The target was a MIP18 family-like domain-containing protein.

Target sequence: MQTTPETEAEILQERAFRILKTVIDPELYVNIIDLGLVYEVVFAPGLVQVKMTLSTPHCPLGEAIVGRVDEVMSGEFPDRETVVTLVWEPAWTPEMITEAGKRAL

Starting nanobody, numbered sequentially rather than by an antibody scheme: EVQLVESGGGLVQTGDSLRLSCAASGSTSNIKRTAWFRQAPGKQRELVARVKKDDAPKYADFAKVRFTISRDTAKQTVYLQMSSLRPEDTAVYYCAVVSPPLGYWGQGTQVTVSS

In silico complex, binder last:
């Protein structure tokens, strides 16, 4: 057996994070994964959910960022419905920025 | 913001029919996709059916014959007509919409199909 359900789930997660790293915050020029804005990606039959946040609820560029997430995930996983939701708990803090994100800033 | 309320669930017997409703309110003018999902205890949520603005509906394999998704744009409501219900259809049924760029979920309605 070359592939297990856990290995397939890991492959899906790796694909999701790879494509989500192409989504760049247009103000900071850092990808949203390294900014710590993506909290969870969940794969289920016919579904991929992206739970993400923004640095503030009033981010004027938030609609564009979330729209790009919907676009790239729908394109990468066309066999699934993509549902992107904004969540505010836990509240985002700068401590969520990865080391790579800090270097890119 | 879009708010979704599912209704129409209940306890029924094998072979019965049910029609679920998903009523959308709030900023509904730009809803582009609506879908039904279900989640049985201990299982992952799974797609049942979805409808896009100009496309034919898509169904999961288990739903293709027995379930029909439809919408009434005047009422901002999407329906799931379920027929020939079986115990394995027991689940909480959720609707979700995408009003670009955001997705919204309802709270779900329980469907229980007894033997």
């Amino acid at each position: 057996m070359q592939t297990t359900p856990e290995t397939e789930a890991e492959i899906l997660q790796e694909r999701a994070f790879r494509i989500l790293k192409t989504v760049i915050d247009p103000e900071l020029y850092v990808n949203i994964i390294d900014l710590g804005l993506v909290y969870e990606v969940v794969f289920a039959p016919g579904l991929v959910q992206v739970k993400m946040t923004l640095s503030t609820p009033h981010c004027p560029l938030g609609e564009a960022i979330v729209g790009r997430v919907d676009e790239v995930m729908s394109g990468e996983f066309p066999d699934r419905e993509t549902v992107v939701t904004l969540v505010w708990e836990p509240a985002w803090t700068p401590e969520m920025i990865t080391e790579a994100g800090k270097r890119a800033l | 913001e879009v708010q979704l309320v599912e209704s129409g669930g209940g306890l029924v017997q094998t072979g019965d029919s049910l029609r679920l409703s998903c009523a959308a309110s709030g900023s509904t003018s730009n809803i582009k996709r609506t879908a039904w999902f279900r989640q049985a205890p201990g299982k992952q949520r799974e797609l049942v059916a979805r409808v896009k603005k100009d496309d034919a509906p898509k169904y999961a394999d288990f739903a293709k014959v027995r379930f029909t998704i439809s919408r009434d744009t005047a009422k901002q409501t999407v329906y799931l007509q379920m027929s020939s219900l079986r115990p394995e259809d027991t689940a909480v049924y959720y609707c979700a919409v995408v009003s670009p760029p955001l997705g919204y979920w309802g709270q779900g309605t329980q469907v229980t199909v007894s033997s």

Nothing was measured in a lab: every structure and outcome here was a computer prediction.

Mutant R33->H + G103->L was predicted to behave as a severely compromised binder next to the starting design, which remained the incumbent. In CDR1, R33 had formed salt bridges with target D70 and E81 and a hydrogen bond to the backbone of target T82. In CDR3, G103 had bonded backbone to backbone with target V84. The mutant could not be placed reliably, and either edit could have been responsible.

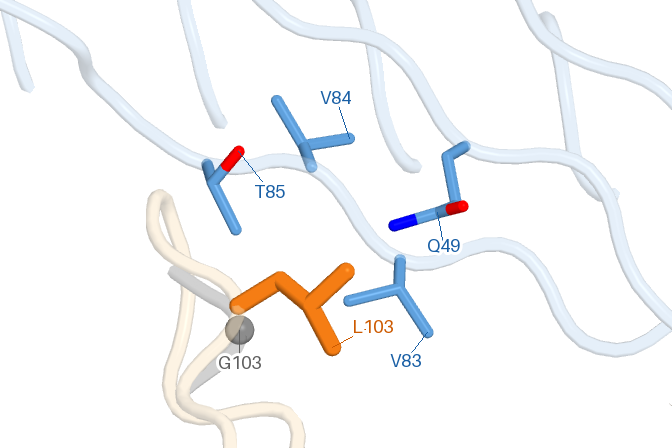
G103->L overlaid on the earlier pose near target Q49, V83, V84 and T85, with the old residue gray, the new one orange and the target's residues blue. In every panel, a dashed line is a polar contact in that particular model; the text goes by what most predictions agree on, which may be fewer bonds.

With K58->L + P100->R installed, the nanobody was a superior binder in the prediction and became the incumbent. P100 in CDR3 had made no lasting contact, whereas arginine formed a salt bridge with E63 on a target helix. In CDR2, position 58 gave up a faint touch on target D79. The new charge pair was a plausible source of the gain, though neither edit was tested alone.

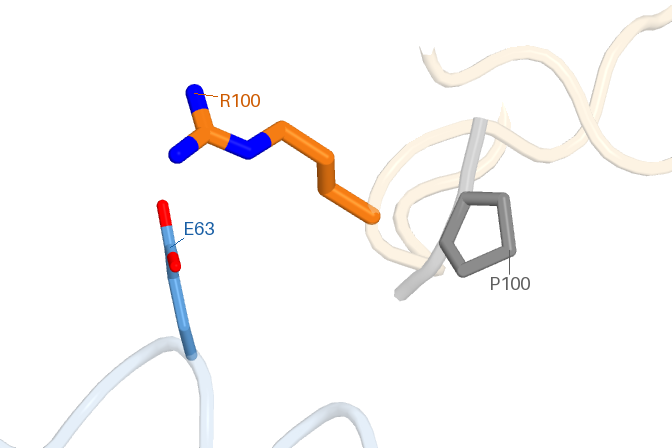
P100->R beside target E63.

The R100->H + P101->I mutant was modelled to bind far less tightly than the incumbent. Histidine, shorter and mostly uncharged, replaced the salt bridge to target E63 with a hydrogen bond and packing. Isoleucine lay against target V66 and G67 as proline had, but traded target D70 for E63. Lost charge or extra bulk against the helix may have hurt.

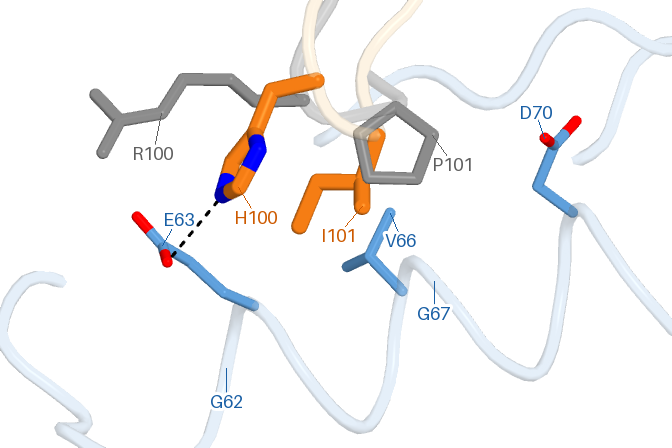
R100->H + P101->I with target E63, V66, G67 and D70.

Next came R33->P, which sharply lowered predicted affinity relative to the incumbent. No dependable pose emerged. Proline has neither the charge nor the reach to engage target D70, E81 and T82 as arginine had, and it may also have distorted CDR1. This lone edit pointed to R33 as an anchor.

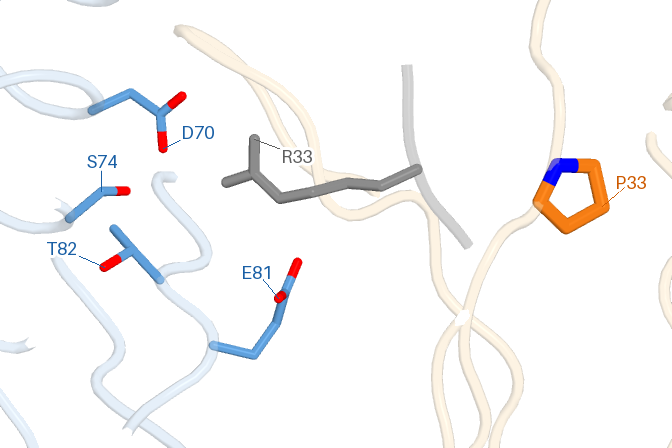
R33->P overlaid on the earlier pose, with target D70, S74, E81 and T82.

Predicted binding by V98->P + G103->A trailed that of the incumbent. In CDR3, proline rested against target E81 and V83, where valine had only grazed the surface, but alanine lost glycine's backbone hydrogen bond to target V84. The salt bridge from binder R100 to target E63 also disappeared, suggesting that the two more restricted residues had shifted the loop.

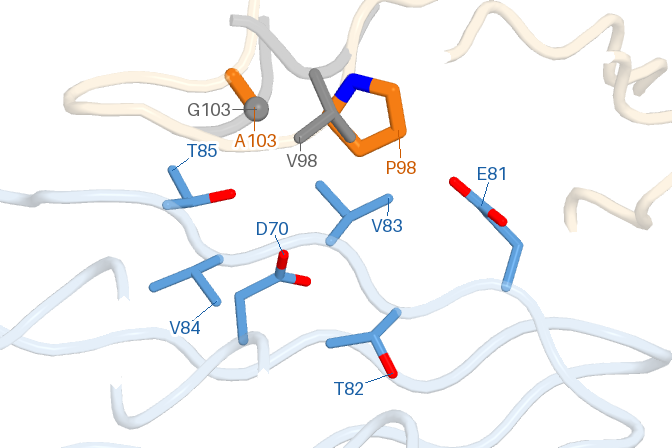
V98->P + G103->A with target E81, V83 and V84.

Against this target, R50->E made for a far worse binder in the calculation. R50 in CDR2 had formed a salt bridge with target E81. The mutant had no trustworthy pose, but reversing the charge would presumably have turned that attraction into repulsion.

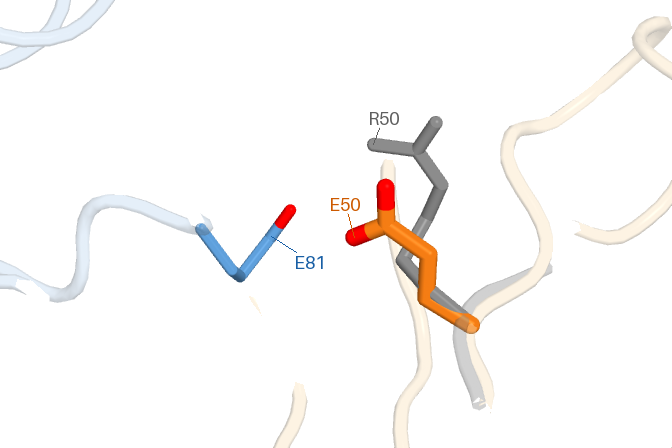
R50->E overlaid on the earlier pose beside target E81.

Mutant L102->M + G103->T behaved as an improved binder in the prediction, and both CDR3 edits were carried forward. Methionine kept only target L86 of leucine's partners V66, T85 and L86. Threonine packed against target V83, where glycine had offered a backbone bond to V84. Elsewhere, binder K32 gained a salt bridge to target D70, while binder R100 lost its own to target E63. These mixed changes did not clearly explain the gain.

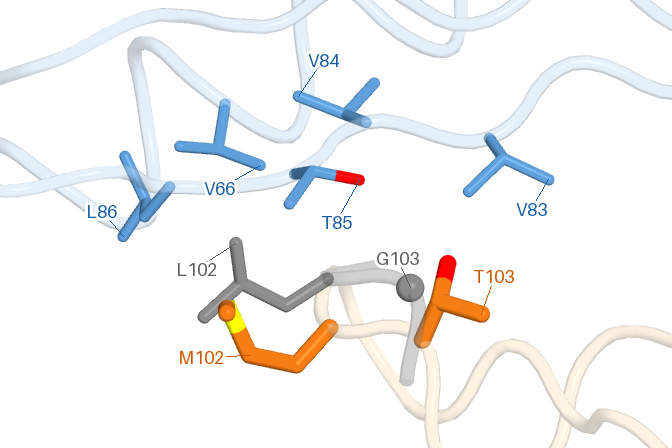
L102->M + G103->T with target V66, V83, V84 and L86.

With L58->F + V98->S in place, the nanobody was expected to be a greatly inferior binder. In the incumbent, L58 had by now settled against target loop residues D79 and R80, and phenylalanine kept only D79. Serine, like the valine before it, hardly reached the target. A poorer fit at the loop was one possible cause, and new hydrogen bonds from binder R50 to the target backbone did not rescue the mutant.

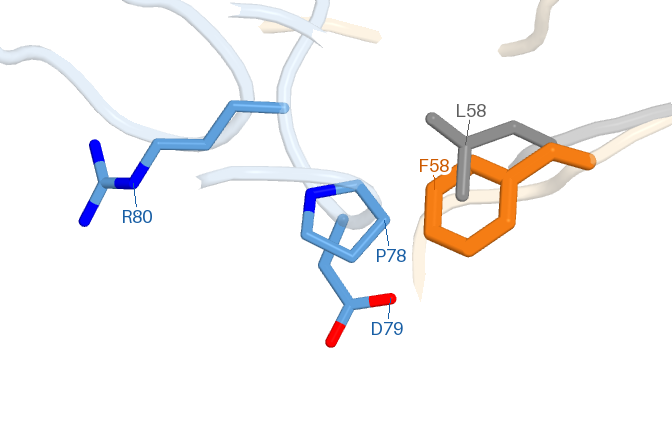
L58->F beside target P78, D79 and R80.

The complex with the R33->K + R50->L mutant was computed to be much weaker than the incumbent's, and its geometry was uncertain. Both arginines had paired with target E81, and R33 had also held target D70 and T82. Lysine kept a positive charge but lacked arginine's broad hydrogen-bonding head, while leucine had no charge at all. Whether lysine alone would have been tolerated was left open.

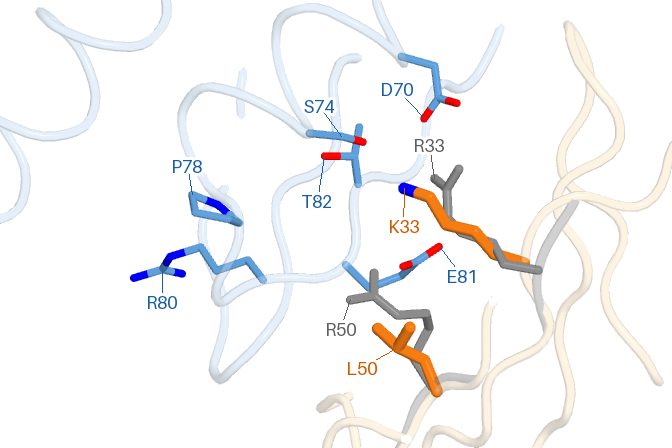
R33->K + R50->L overlaid on the earlier pose, with target D70, E81 and T82.

Then there was L58->I, which left predicted affinity far below the incumbent's. Leucine's packing against target D79 and R80 vanished, as did the salt bridge between binder K32 and target D70. The two side chains are equal in size, but isoleucine branches closer to the backbone, so shape seemed to matter here beyond simple greasiness.

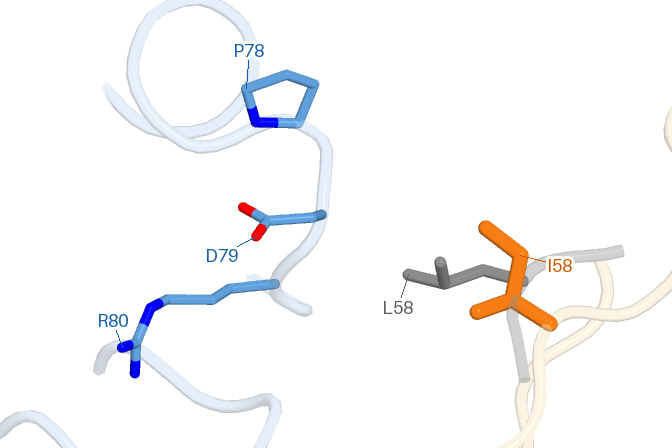
L58->I beside target P78, D79 and R80.

Modelled binding by L58->F + T103->N fell far short of the incumbent's. L58 had leaned on target D79 and R80, and T103 on target V83, but the mutant's placement was too uncertain to show new contacts. Asparagine lacks threonine's methyl group and may have suited the target's valine poorly, though the phenylalanine could equally have been the cause.

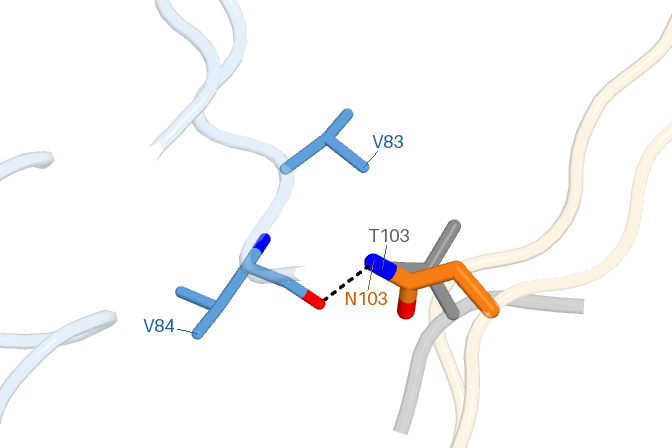
T103->N beside target V83 and V84.

On its own, T103->V made for a worse predicted binder. Threonine's packing against target V83 gave way to a glancing touch on V84, and binder P101 lost contact with target G67. Since valine is nearly threonine's shape, the hydroxyl group may have helped position this stretch of CDR3.

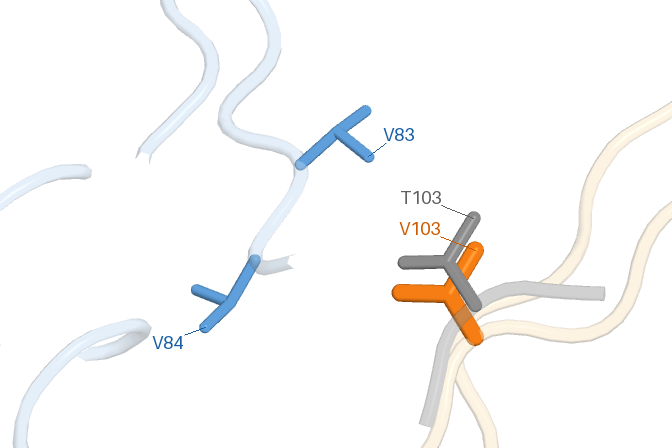
T103->V beside target V83 and V84.

Mutant L58->F + M102->V was computed to be a badly compromised binder. Phenylalanine again held target D79 but lost R80. Valine gave up methionine's contact with target L86 and merely brushed target V66 and V84, perhaps because it was too short to reach across that hydrophobic patch. The two effects could not be separated.

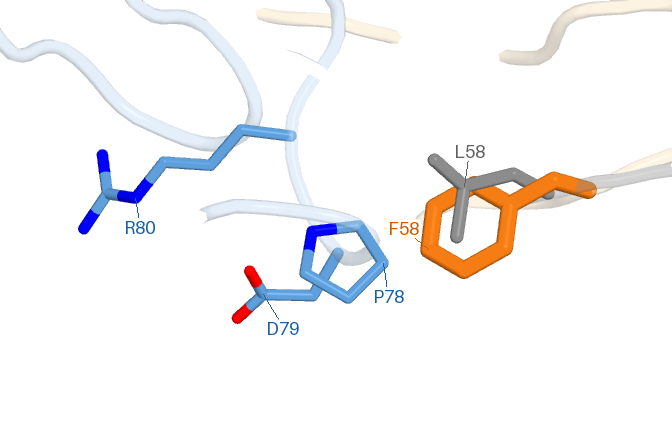
L58->F with target P78, D79 and R80.

With R50->G + P101->S installed, the prediction was for a far inferior binder. Glycine removed the salt bridge to target E81, and serine kept only V66 of proline's target partners E63, V66 and G67. Binder R100 regained its salt bridge to target E63, which evidently was not enough. The result fitted an important role for R50 without isolating it.

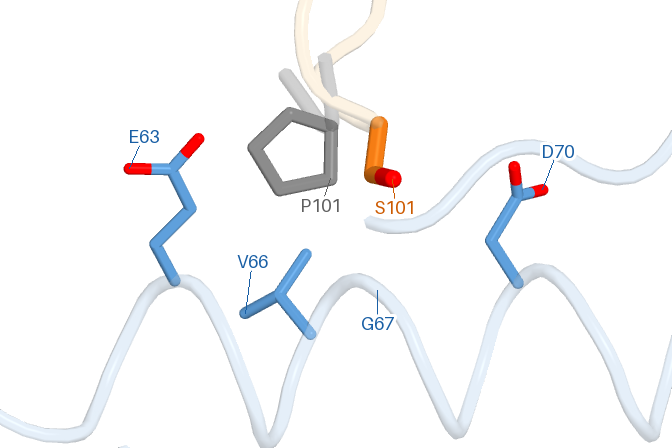
P101->S with target E63, V66, G67 and D70.

The P101->G mutant was predicted to bind more tightly than the incumbent, and replaced it. Glycine only skimmed the helix that proline had pressed against, yet its neighbours gained: R100 recovered the salt bridge to target E63, and M102 added contact with target V66. Binder K32 lost its pairing with target D70. A small, flexible residue probably let the flanking side chains settle better.

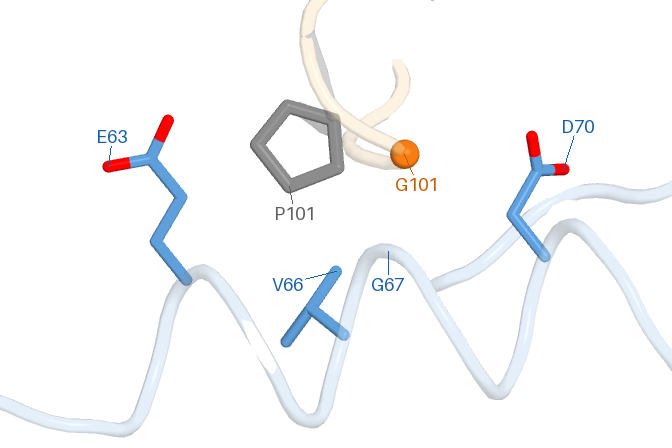
P101->G with target E63, V66, G67 and D70.

For R33->L + R100->K, computed affinity dropped steeply relative to the incumbent, and no reliable pose was found. Leucine could not reproduce R33's polar bonds to target D70, E81 and T82. Lysine could in principle still have paired with target E63, so position 33 was the likelier culprit, though that was only an inference.

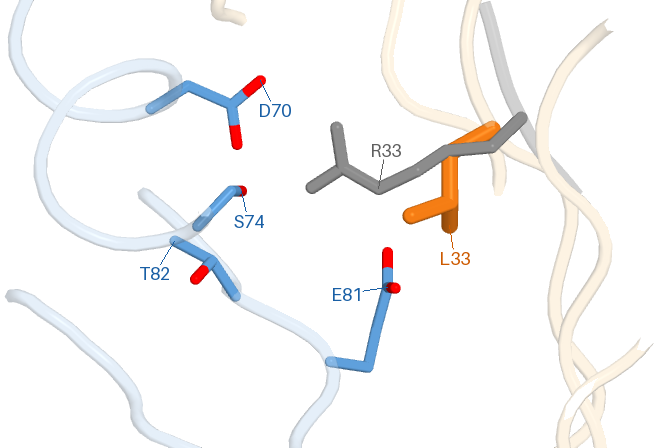
R33->L overlaid on the earlier pose, with target D70, S74, E81 and T82.

Predicted binding by K32->L + M102->L surpassed that of the incumbent, and both edits were kept. In CDR1, K32 no longer had a stable partner, and its replacement made only light contact with target D70. The restored leucine at 102 sat against target V66 and L86, just as methionine had. The contacts offered little explanation for the improvement.

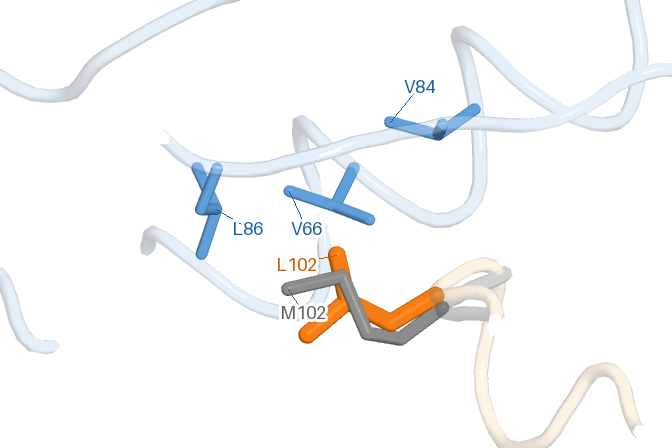
M102->L with target V66, V84 and L86.

Against the target, R100->W + L102->P made for a much worse binder in the model. Tryptophan spread over target E63, A64 and G67 but could not form arginine's salt bridge, while proline kept target V66 and lost L86. Broader coverage of the helix apparently did not offset the lost charge, the shorter reach or a stiffer loop.

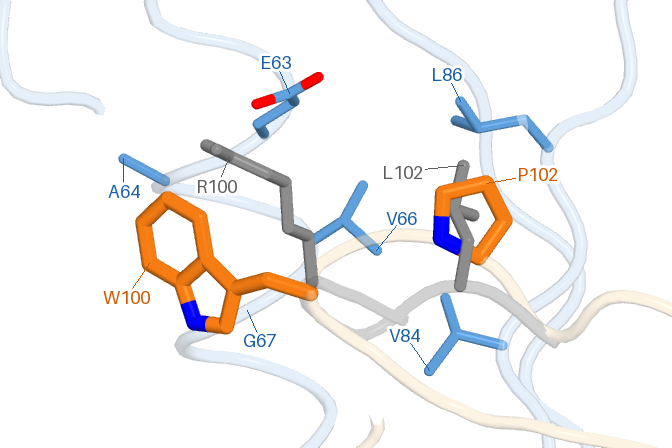
R100->W + L102->P with target E63, A64, V66, G67 and L86.

The best design overall carried K32->L + K58->L + P100->R + P101->G + G103->T. It was predicted to bind far better than the starting nanobody, with a confidently modelled interface.

Final sequence: EVQLVESGGGLVQTGDSLRLSCAASGSTSNILRTAWFRQAPGKQRELVARVKKDDAPLYADFAKVRFTISRDTAKQTVYLQMSSLRPEDTAVYYCAVVSRGLTYWGQGTQVTVSS

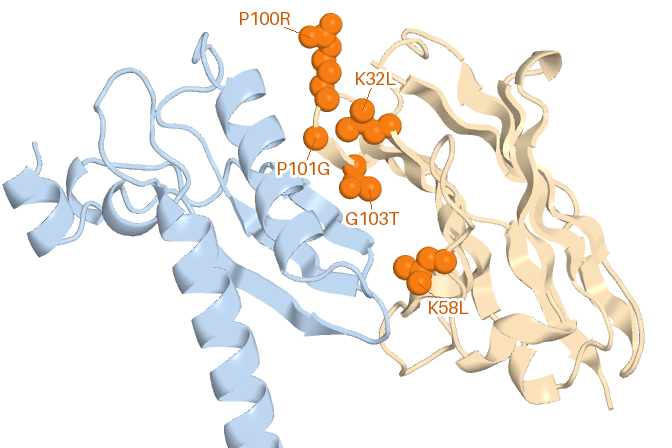
The whole final complex, with the target pale blue, the binder pale orange and the side chains that differ from the start as orange spheres.

The predictions favored a binder that met this target's acidic residues with arginines: R33 for target D70 and E81, R50 for target E81, and R100 for target E63. Every mutant that replaced one of them fared far worse, although only positions 33 and 50 were tested by single edits. Around them, the unedited framework supplied a base, with binder F37 on target L47 and E81, binder Q44, E46 and L47 around target P45, and binder W105 on target V83.

In CDR3, the favored pattern was a flexible glycine at 101, a hydrophobic side chain at 102 long enough to span target V66 and L86, and threonine at 103, which in the final design packed against target V83 and bonded to the backbone of V84. Leucine was preferred at 58, facing the target's D79 and R80, while leucine at 32 was supported only as half of a pair. The predictions argued against removing or reversing the positive charges at 33, 50 and 100, and against assuming that similar side chains were interchangeable: even isoleucine for leucine at 58, or valine for threonine at 103, weakened modelled binding.